Reshaping a nanobody against a Bacillus DUF1659 protein

A tyrosine on a strand of this target, a DUF1659 domain-containing protein from Bacillus, meets all three binding loops (CDRs) of the starting nanobody. It offers both a ring to rest against and a hydroxyl for hydrogen bonding. The structures and effects described here are predictions, and none has been tested in the lab.

The target: MAQTILVKSTLSLVFDHGFNRDGKPLYKTKTFTNVDEKATADELETAGAAIAALTDTPLVTIARNDYFEIY

The starting nanobody: QVQLVESGGGLVQAGGSLRLSCTASGRTYSIVDMAWFRQAPGKERDRVSAIRMYSGSTWYHDSVKGRFTISRDNAKNTVYLQMNSLKPEDTAVYYCAAETLIDVPGLEFKEYWGQGTQVTVSS

Predicted structure:
């Protein structure tokens, strides 16, 4: 019987970097590793917003990524 | 897992106006930008206008600047393209497109497309 185990969590912040001359949208992503698996959505949103406030670039989204192994 | 439905196309005389609508359904919270493209017979599909869904920033192709306006209604998950001072060369199938972030951690975007709406501008 296969099982899943959470092996890491990351936090990704995606920033709006405008358009190129052909109108293609540009993005910049910052990813933080070693996110506590018990961190709440509220805690992650607060941390992401604090980081975003250090830049002039608009924050588009905050995503938590969980990686599981199947064995 | 996003569906896009365009409406508002039709036949109009040169100098006239049309307003296109594109309504998104499904996992709409993941949409980060939307755009209008058009494709005339025998030509490549070209980007006409785009909007960033969170900031509202817009982009226009030079051929439509001053005549077309893209806007959004986030409550309705809808973007609009107001097309004024229409010319016969604006004749095309107009497509709505959306870009989402959900399928990978910050590295890959997935595009979704509508089926298109015909705009015909007669002289």
């Amino acid at each position: 019987m296969a099982q899943t185990i959470l092996v890491k969590s990351t936090l990704s912040l995606v920033f709006d970097h405008g358009f190129n001359r052909d109108g293609k949208p540009l993005y910049k992503t910052k990813t933080f590793t070693n996110v506590d698996e018990k961190a709440t959505a509220d805690e992650l949103e607060t941390a992401g917003a604090a980081i975003a406030a250090l830049t002039d670039t608009p924050l588009v989204t905050i995503a938590r990524n969980d990686y599981f192994e199947i064995y | 897992q996003v569906q896009l439905v365009e409406s508002g196309g039709g036949l109009v005389q040169a100098g006239g106006s049309l307003r296109l609508s594109c309504t998104a359904s499904g996992r709409t919270y993941s949409i980060v930008d939307m755009a209008w493209f058009r494709q005339a017979p025998g030509k490549e599909r070209d980007r006409v206008s785009a909007i960033r869904m969170y900031s509202g920033s817009t982009w226009y192709h030079d051929s439509v600047k001053g005549r077309f306006t893209i806007s959004r209604d986030n409550a309705k998950n809808t973007v609009y393209l107001q097309m004024n001072s229409l010319k016969p060369e604006d004749t095309a199938v107009y497509y709505c497109a959306a870009e989402t972030l959900i399928d990978v951690p910050g590295l890959e975007f997935k595009e979704y497309w509508g089926q298109g709406t015909q705009v015909t501008v007669s002289s």

Numbering is sequential along each chain, not an antibody scheme, and the tyrosine is target Y27. Every mutation is made in the best binder so far, the incumbent.

The first design is E99R in CDR3, where the glutamate only grazes target P25 and Y27. In this binder, E99R is predicted to improve binding greatly and becomes the incumbent. The arginine hydrogen-bonds to the target's P25 backbone and lies against K24, which may outweigh the repulsion between their positive charges.

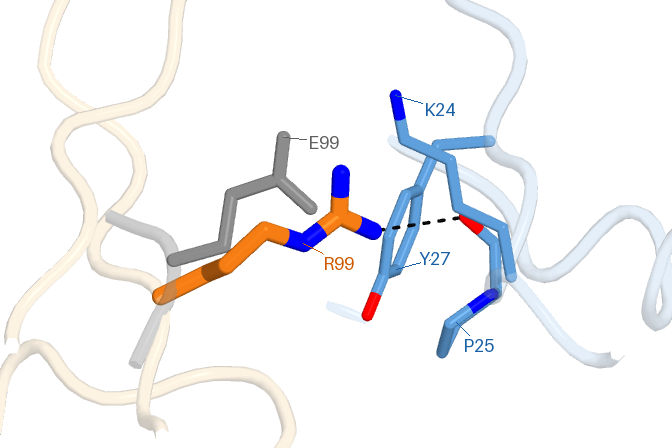
E99R beside target K24, P25 and Y27, with the old side chain gray, the new one orange and the target blue. These views use one predicted model apiece and draw its polar contacts as dashes; the description keeps to bonds found in a majority of the models.

In S55Q/P105L/L107H, the CDR2 serine starts near target D16, while in CDR3 the proline's backbone bonds to target T29 and the leucine covers Y27 through T29. The trio weakens predicted binding. New contacts form with target P58, T31 and T29, but position 107 leaves Y27, one possible cost.

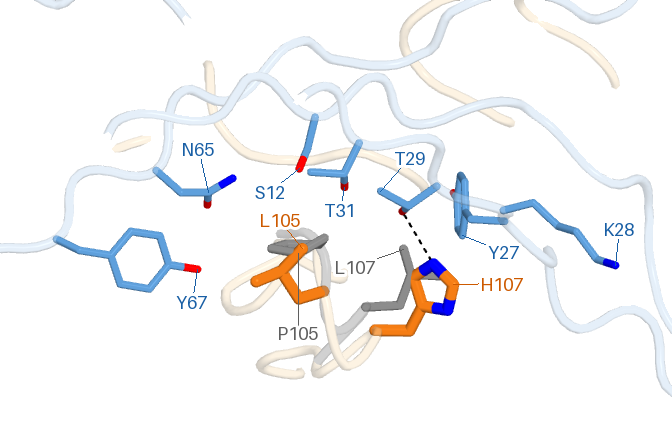
L107H and P105L near target Y27, K28, T29 and T31.

R52L/P105E replaces that same proline and a CDR2 arginine that salt-bridges target D16 and hydrogen-bonds to G18, L26 and Y27. The computed verdict is improved binding, and both mutations carry forward. The leucine settles against target D16, G18, F19 and P25, while the glutamate bonds to T10, N65 and Y67. Either could compensate for the lost salt bridge.

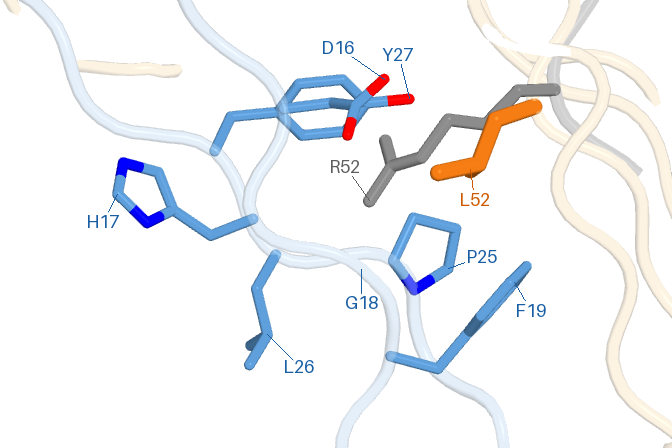
R52L among target D16, G18, F19 and P25.

S57F/W59M changes a CDR2 serine that skims target F19 and a tryptophan lying across F19, D22 and G23. Introduced together, they are expected to impair binding. Both new residues touch target F19, but methionine misses D22, and the binder's framework R47 loses target G23. The broad tryptophan ring may suit this turn better.

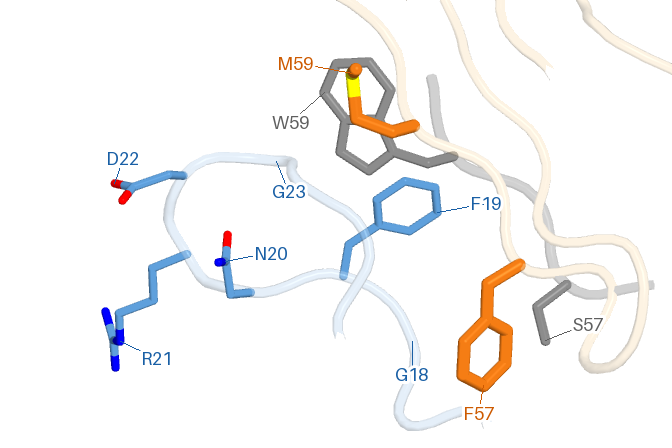
W59M and S57F by target F19, D22 and G23.

V104P/E105P alters a CDR3 valine resting on target S12, V14 and A63, plus the glutamate bonded to T10, N65 and Y67. The pair has little effect on predicted binding, so the incumbent stays. The prolines touch target A63, S12 and N65, perhaps offsetting the glutamate's lost hydrogen bonds.

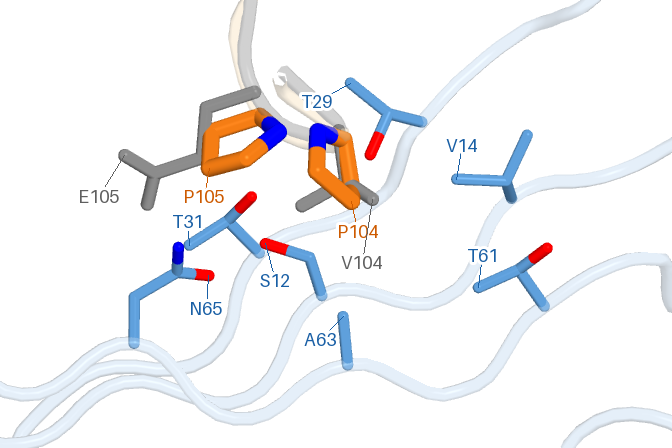
V104P and E105P near target S12, A63 and N65.

L52G/G106T removes the leucine's side chain from target D16, G18, F19 and P25 and enlarges a CDR3 glycine with no lasting contact. The modelled verdict is steady. The threonine finds no partner, but binder S55 and W59 gain contacts with target D16 and R21, possibly making up for the leucine.

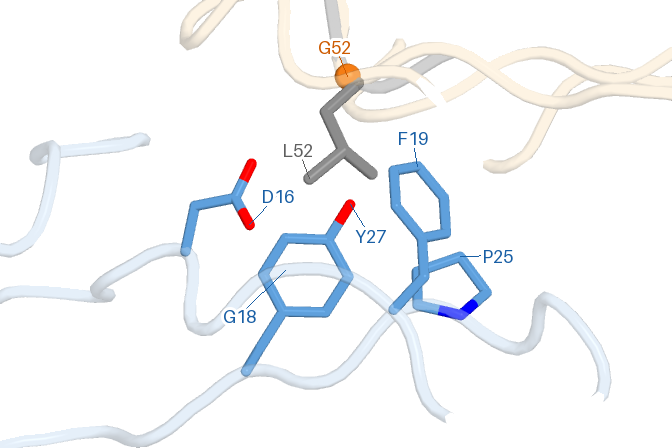
L52G beside target D16, F19 and P25.

V104P alone revisits the valine on target S12, V14 and A63. Placed in the incumbent, it leaves predicted binding about the same. Proline keeps the contact with target A63 and the backbone bond to T29, suggesting that valine's other contacts are dispensable.

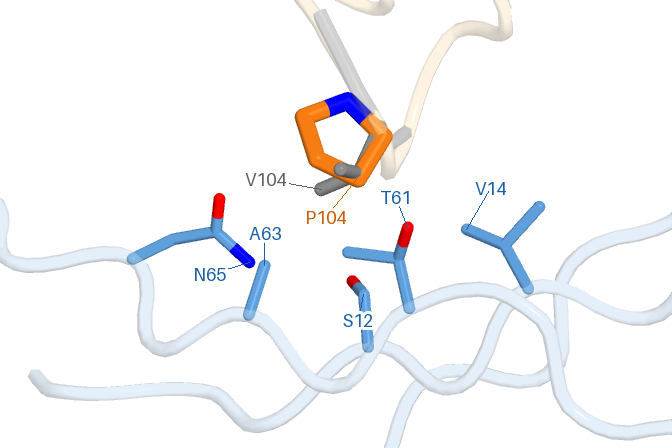
V104P facing target S12, V14 and A63.

D33Y/S57D replaces a CDR1 aspartate that touches target P25 and hydrogen-bonds to Y27, along with the serine near F19. It sharply weakens computed binding. The new tyrosine contacts target F19 and P25 but makes no bond to Y27. That loss is a plausible cause, though the added charge at binder position 57 could contribute.

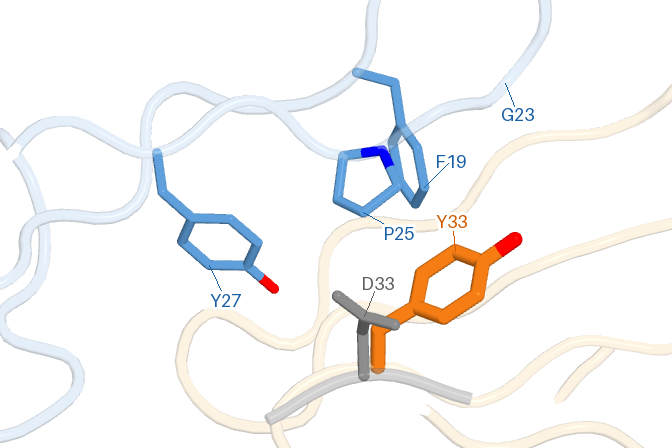
D33Y near target F19, P25 and Y27.

V32S/L52G/E105P changes a CDR1 valine lying on target Y27 and V60, the leucine by F19 and the glutamate by N65. The predicted verdict is worse. Serine adds a hydrogen bond to target Y27 but loses V60, and binder V104 loses its backbone bond to target T29. The other two mutations were tolerated in earlier combinations, so the serine or accumulated losses may be responsible.

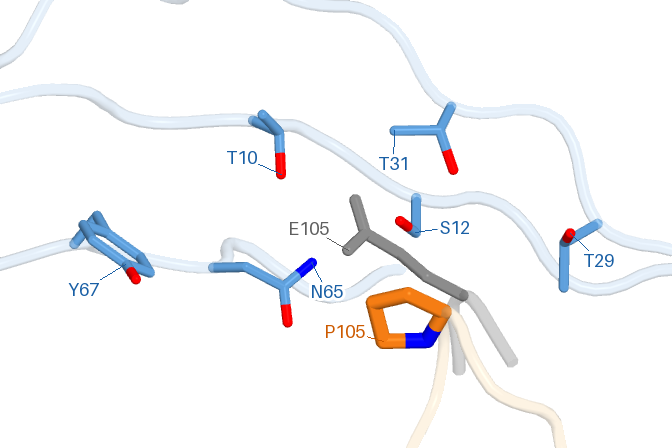
E105P beside target T10, N65 and Y67.

D33E/L52Y/Y54G involves the aspartate bonded to target Y27, the leucine by F19 and a CDR2 tyrosine on V60. In this binder, the set has little expected effect. Glycine gives up target V60, but glutamate preserves the Y27 bond and the new tyrosine bonds to the G18 and L26 backbone, so gains may balance losses.

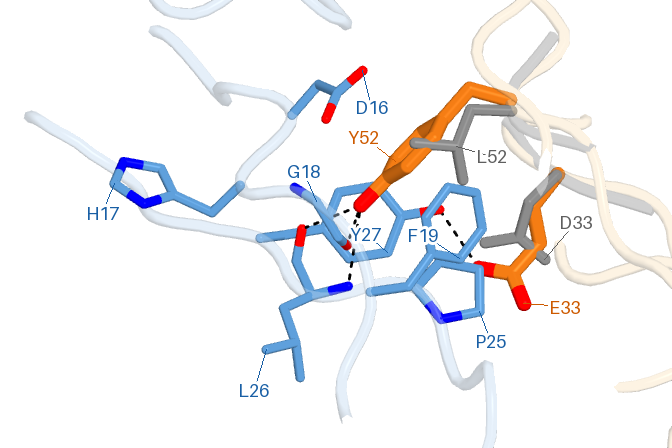
L52Y and D33E among target G18, P25, L26 and Y27.

V32A/R99N/V104A shortens the valine on target Y27 and V60, the arginine now just brushing P25 and Y27, and the valine on S12, V14 and A63. It greatly weakens modelled binding. Binder positions 99 and 104 lose steady contact, and 32 keeps only its packing against target Y27. Loosening several points at once is probably too costly.

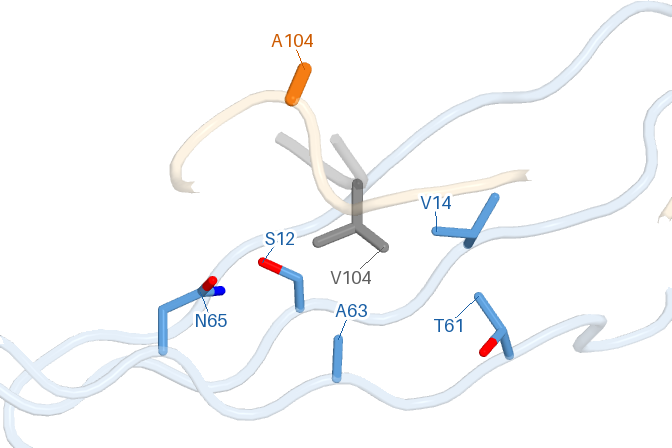
V104A opposite target S12, V14 and A63.

L52Y by itself swaps the leucine on target D16, G18, F19 and P25. The computed verdict is unchanged. Tyrosine reaches target Y27 and hydrogen-bonds to D16, G18 and L26. The contacts do not explain why this richer network brings no gain.

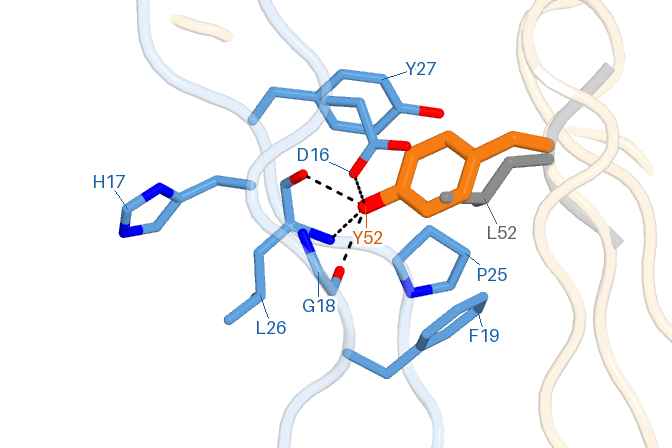
L52Y with target D16, G18, L26 and Y27.

L52H/Y54V/E105T changes that leucine, the tyrosine on target V60 and the glutamate bonded to T10, N65 and Y67. Introduced together, they are predicted to improve binding, giving a new incumbent. Histidine bonds to target D16 and the G18 backbone and reaches Y27, valine keeps V60, and threonine makes only glancing contact. Binder R99 also regains its bond to target P25. A compact polar ring may suit this partly polar patch, but no mutation can be credited alone.

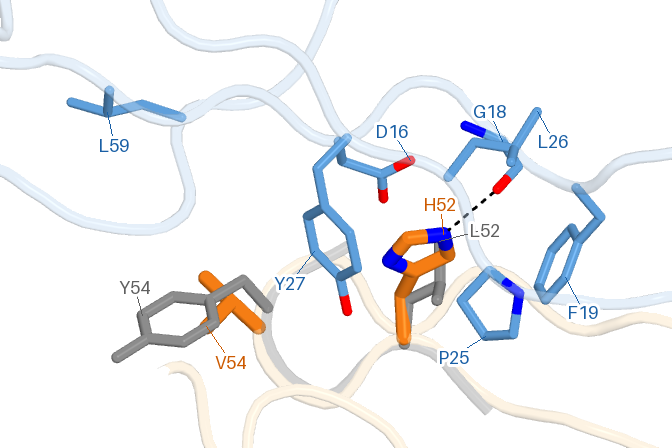
L52H and Y54V near target D16, G18, F19 and Y27.

S57Y/V104A replaces the serine now resting on target F19 and the valine on S12, V14 and A63. It has little effect on predicted binding. Tyrosine contacts target D16 and P58, while alanine keeps the backbone bond to T29. New bonds from binder T105 to target S12 and N65 may cover the lost packing.

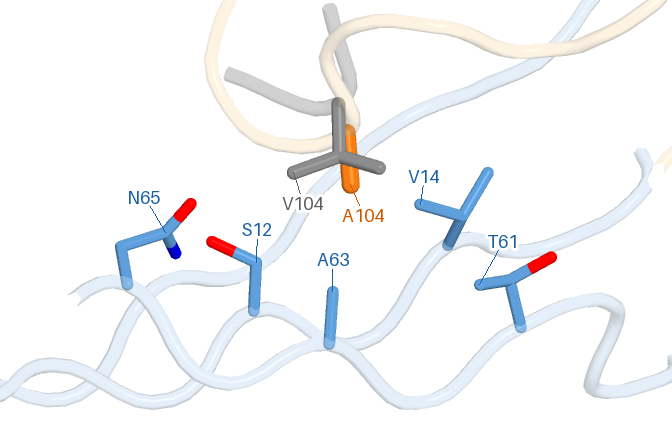
V104A by target S12, V14, A63 and N65.

D33W/S55G/F109L changes the aspartate bonded to target Y27, the serine now bonded to D16, and a CDR3 phenylalanine against Y27. The modelled verdict is much worse. All of those interactions disappear, as does binder V32's backbone bond to target Y27. Tryptophan still touches target P25, but stripping partners from Y27 is a likely cost.

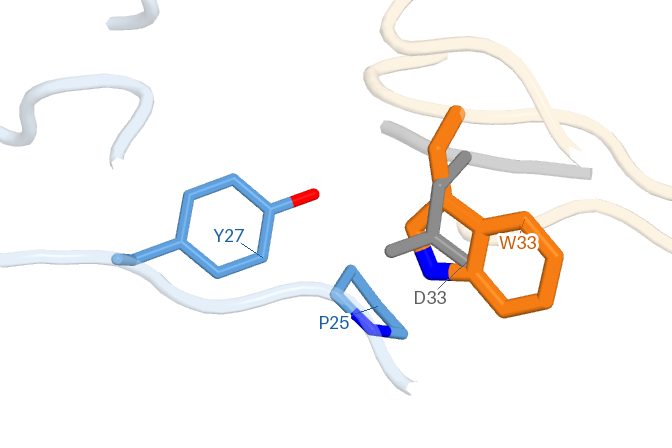
D33W beside target P25 and Y27.

V32A/S57Y/D103N alters the valine on target Y27 and V60, the serine on F19 and a CDR3 aspartate with no regular partner. Added to the incumbent, they leave expected binding about level. Tyrosine meets target D16 and P58, and asparagine stays free. Alanine loses target V60 but keeps its backbone bond to Y27, which may matter more.

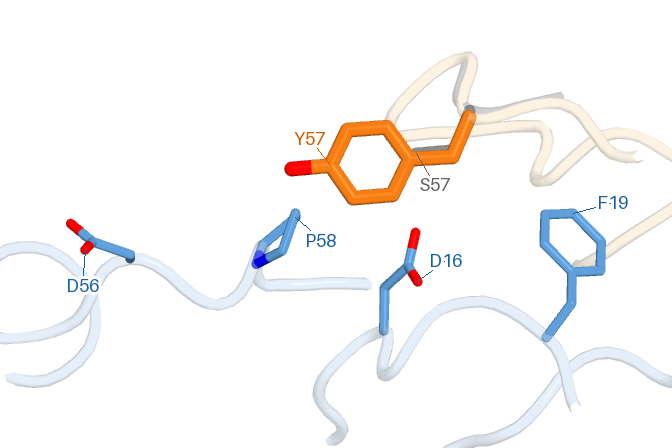
S57Y near target D16, F19 and P58.

S57Y alone replaces the serine on target F19. It makes no appreciable difference to computed binding. Trading target F19 for D16 and P58 appears to be an even exchange.

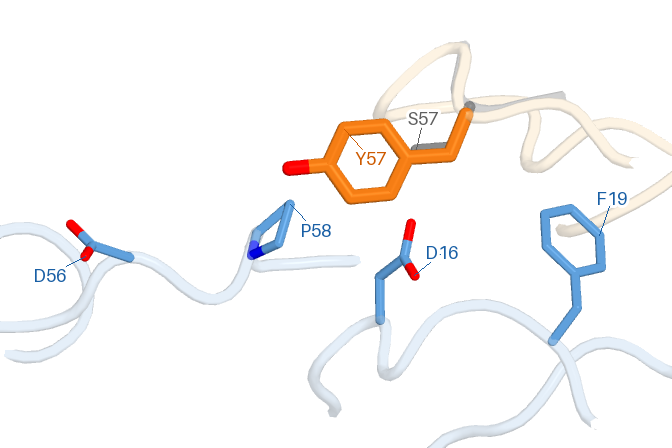
S57Y with target D16, F19, D56 and P58.

D33E/H52R/R99E changes the aspartate bonded to target Y27, the histidine bonded to D16 and G18, and the arginine bonded to P25. The predicted verdict is far worse. Binder R52 restores the salt bridge to target D16, but E99 cannot make the arginine's backbone bond, and binder E33 and V32 lose their hold on target Y27. Undoing the helpful E99R probably explains part of the drop.

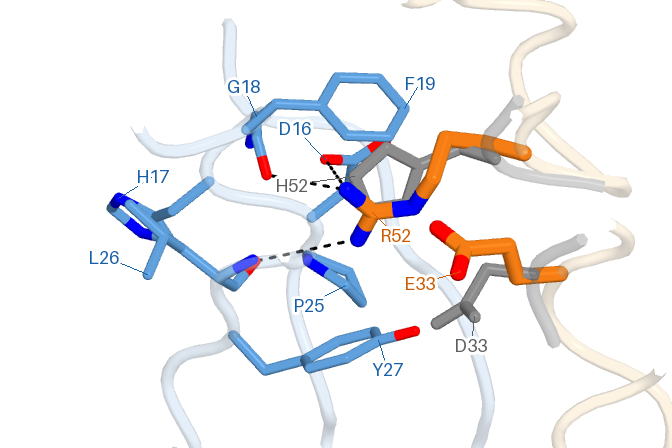
H52R and D33E among target D16, P25 and Y27.

The best design overall is therefore R52H/Y54V/E99R/P105T relative to the start, and it is predicted to bind far better, with a confidently modelled interface.

Its sequence: QVQLVESGGGLVQAGGSLRLSCTASGRTYSIVDMAWFRQAPGKERDRVSAIHMVSGSTWYHDSVKGRFTISRDNAKNTVYLQMNSLKPEDTAVYYCAARTLIDVTGLEFKEYWGQGTQVTVSS

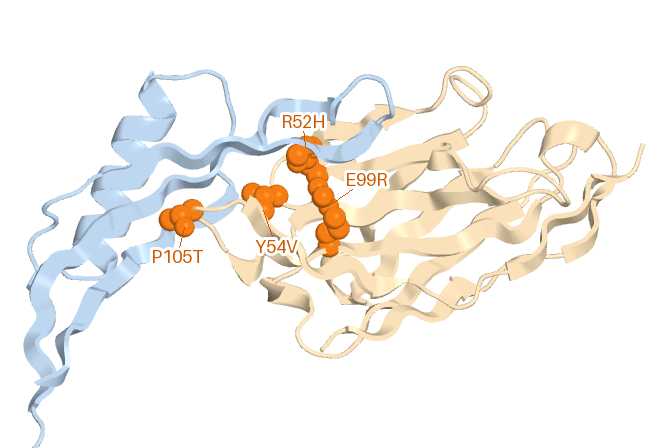
The final complex, with the target pale blue, the binder pale orange and the side chains that differ from the start as orange spheres.

The predictions favor a binder that surrounds target Y27, with a backbone hydrogen bond from binder position 32, an acidic hydrogen-bonding side chain at 33, and hydrophobic ones at 107 and 109. Arginine at 99, near the target's P25 backbone, has the clearest individual support. Binder W59 and R47 cover the target's turn at D22 and G23. Position 52 tolerates varied side chains, with histidine in the best design, while 57 accepts tyrosine and 104 accepts proline or alanine where its backbone bond to target T29 survives.

The models disfavor combinations that put a bulky aromatic at 33, return glutamate to 99, give up the tryptophan at 59 or shorten 32, 99 and 104 together. Since those mutations came in groups, the blame is shared, but the safest course they suggest is to keep the hydrogen bonds to target Y27 intact.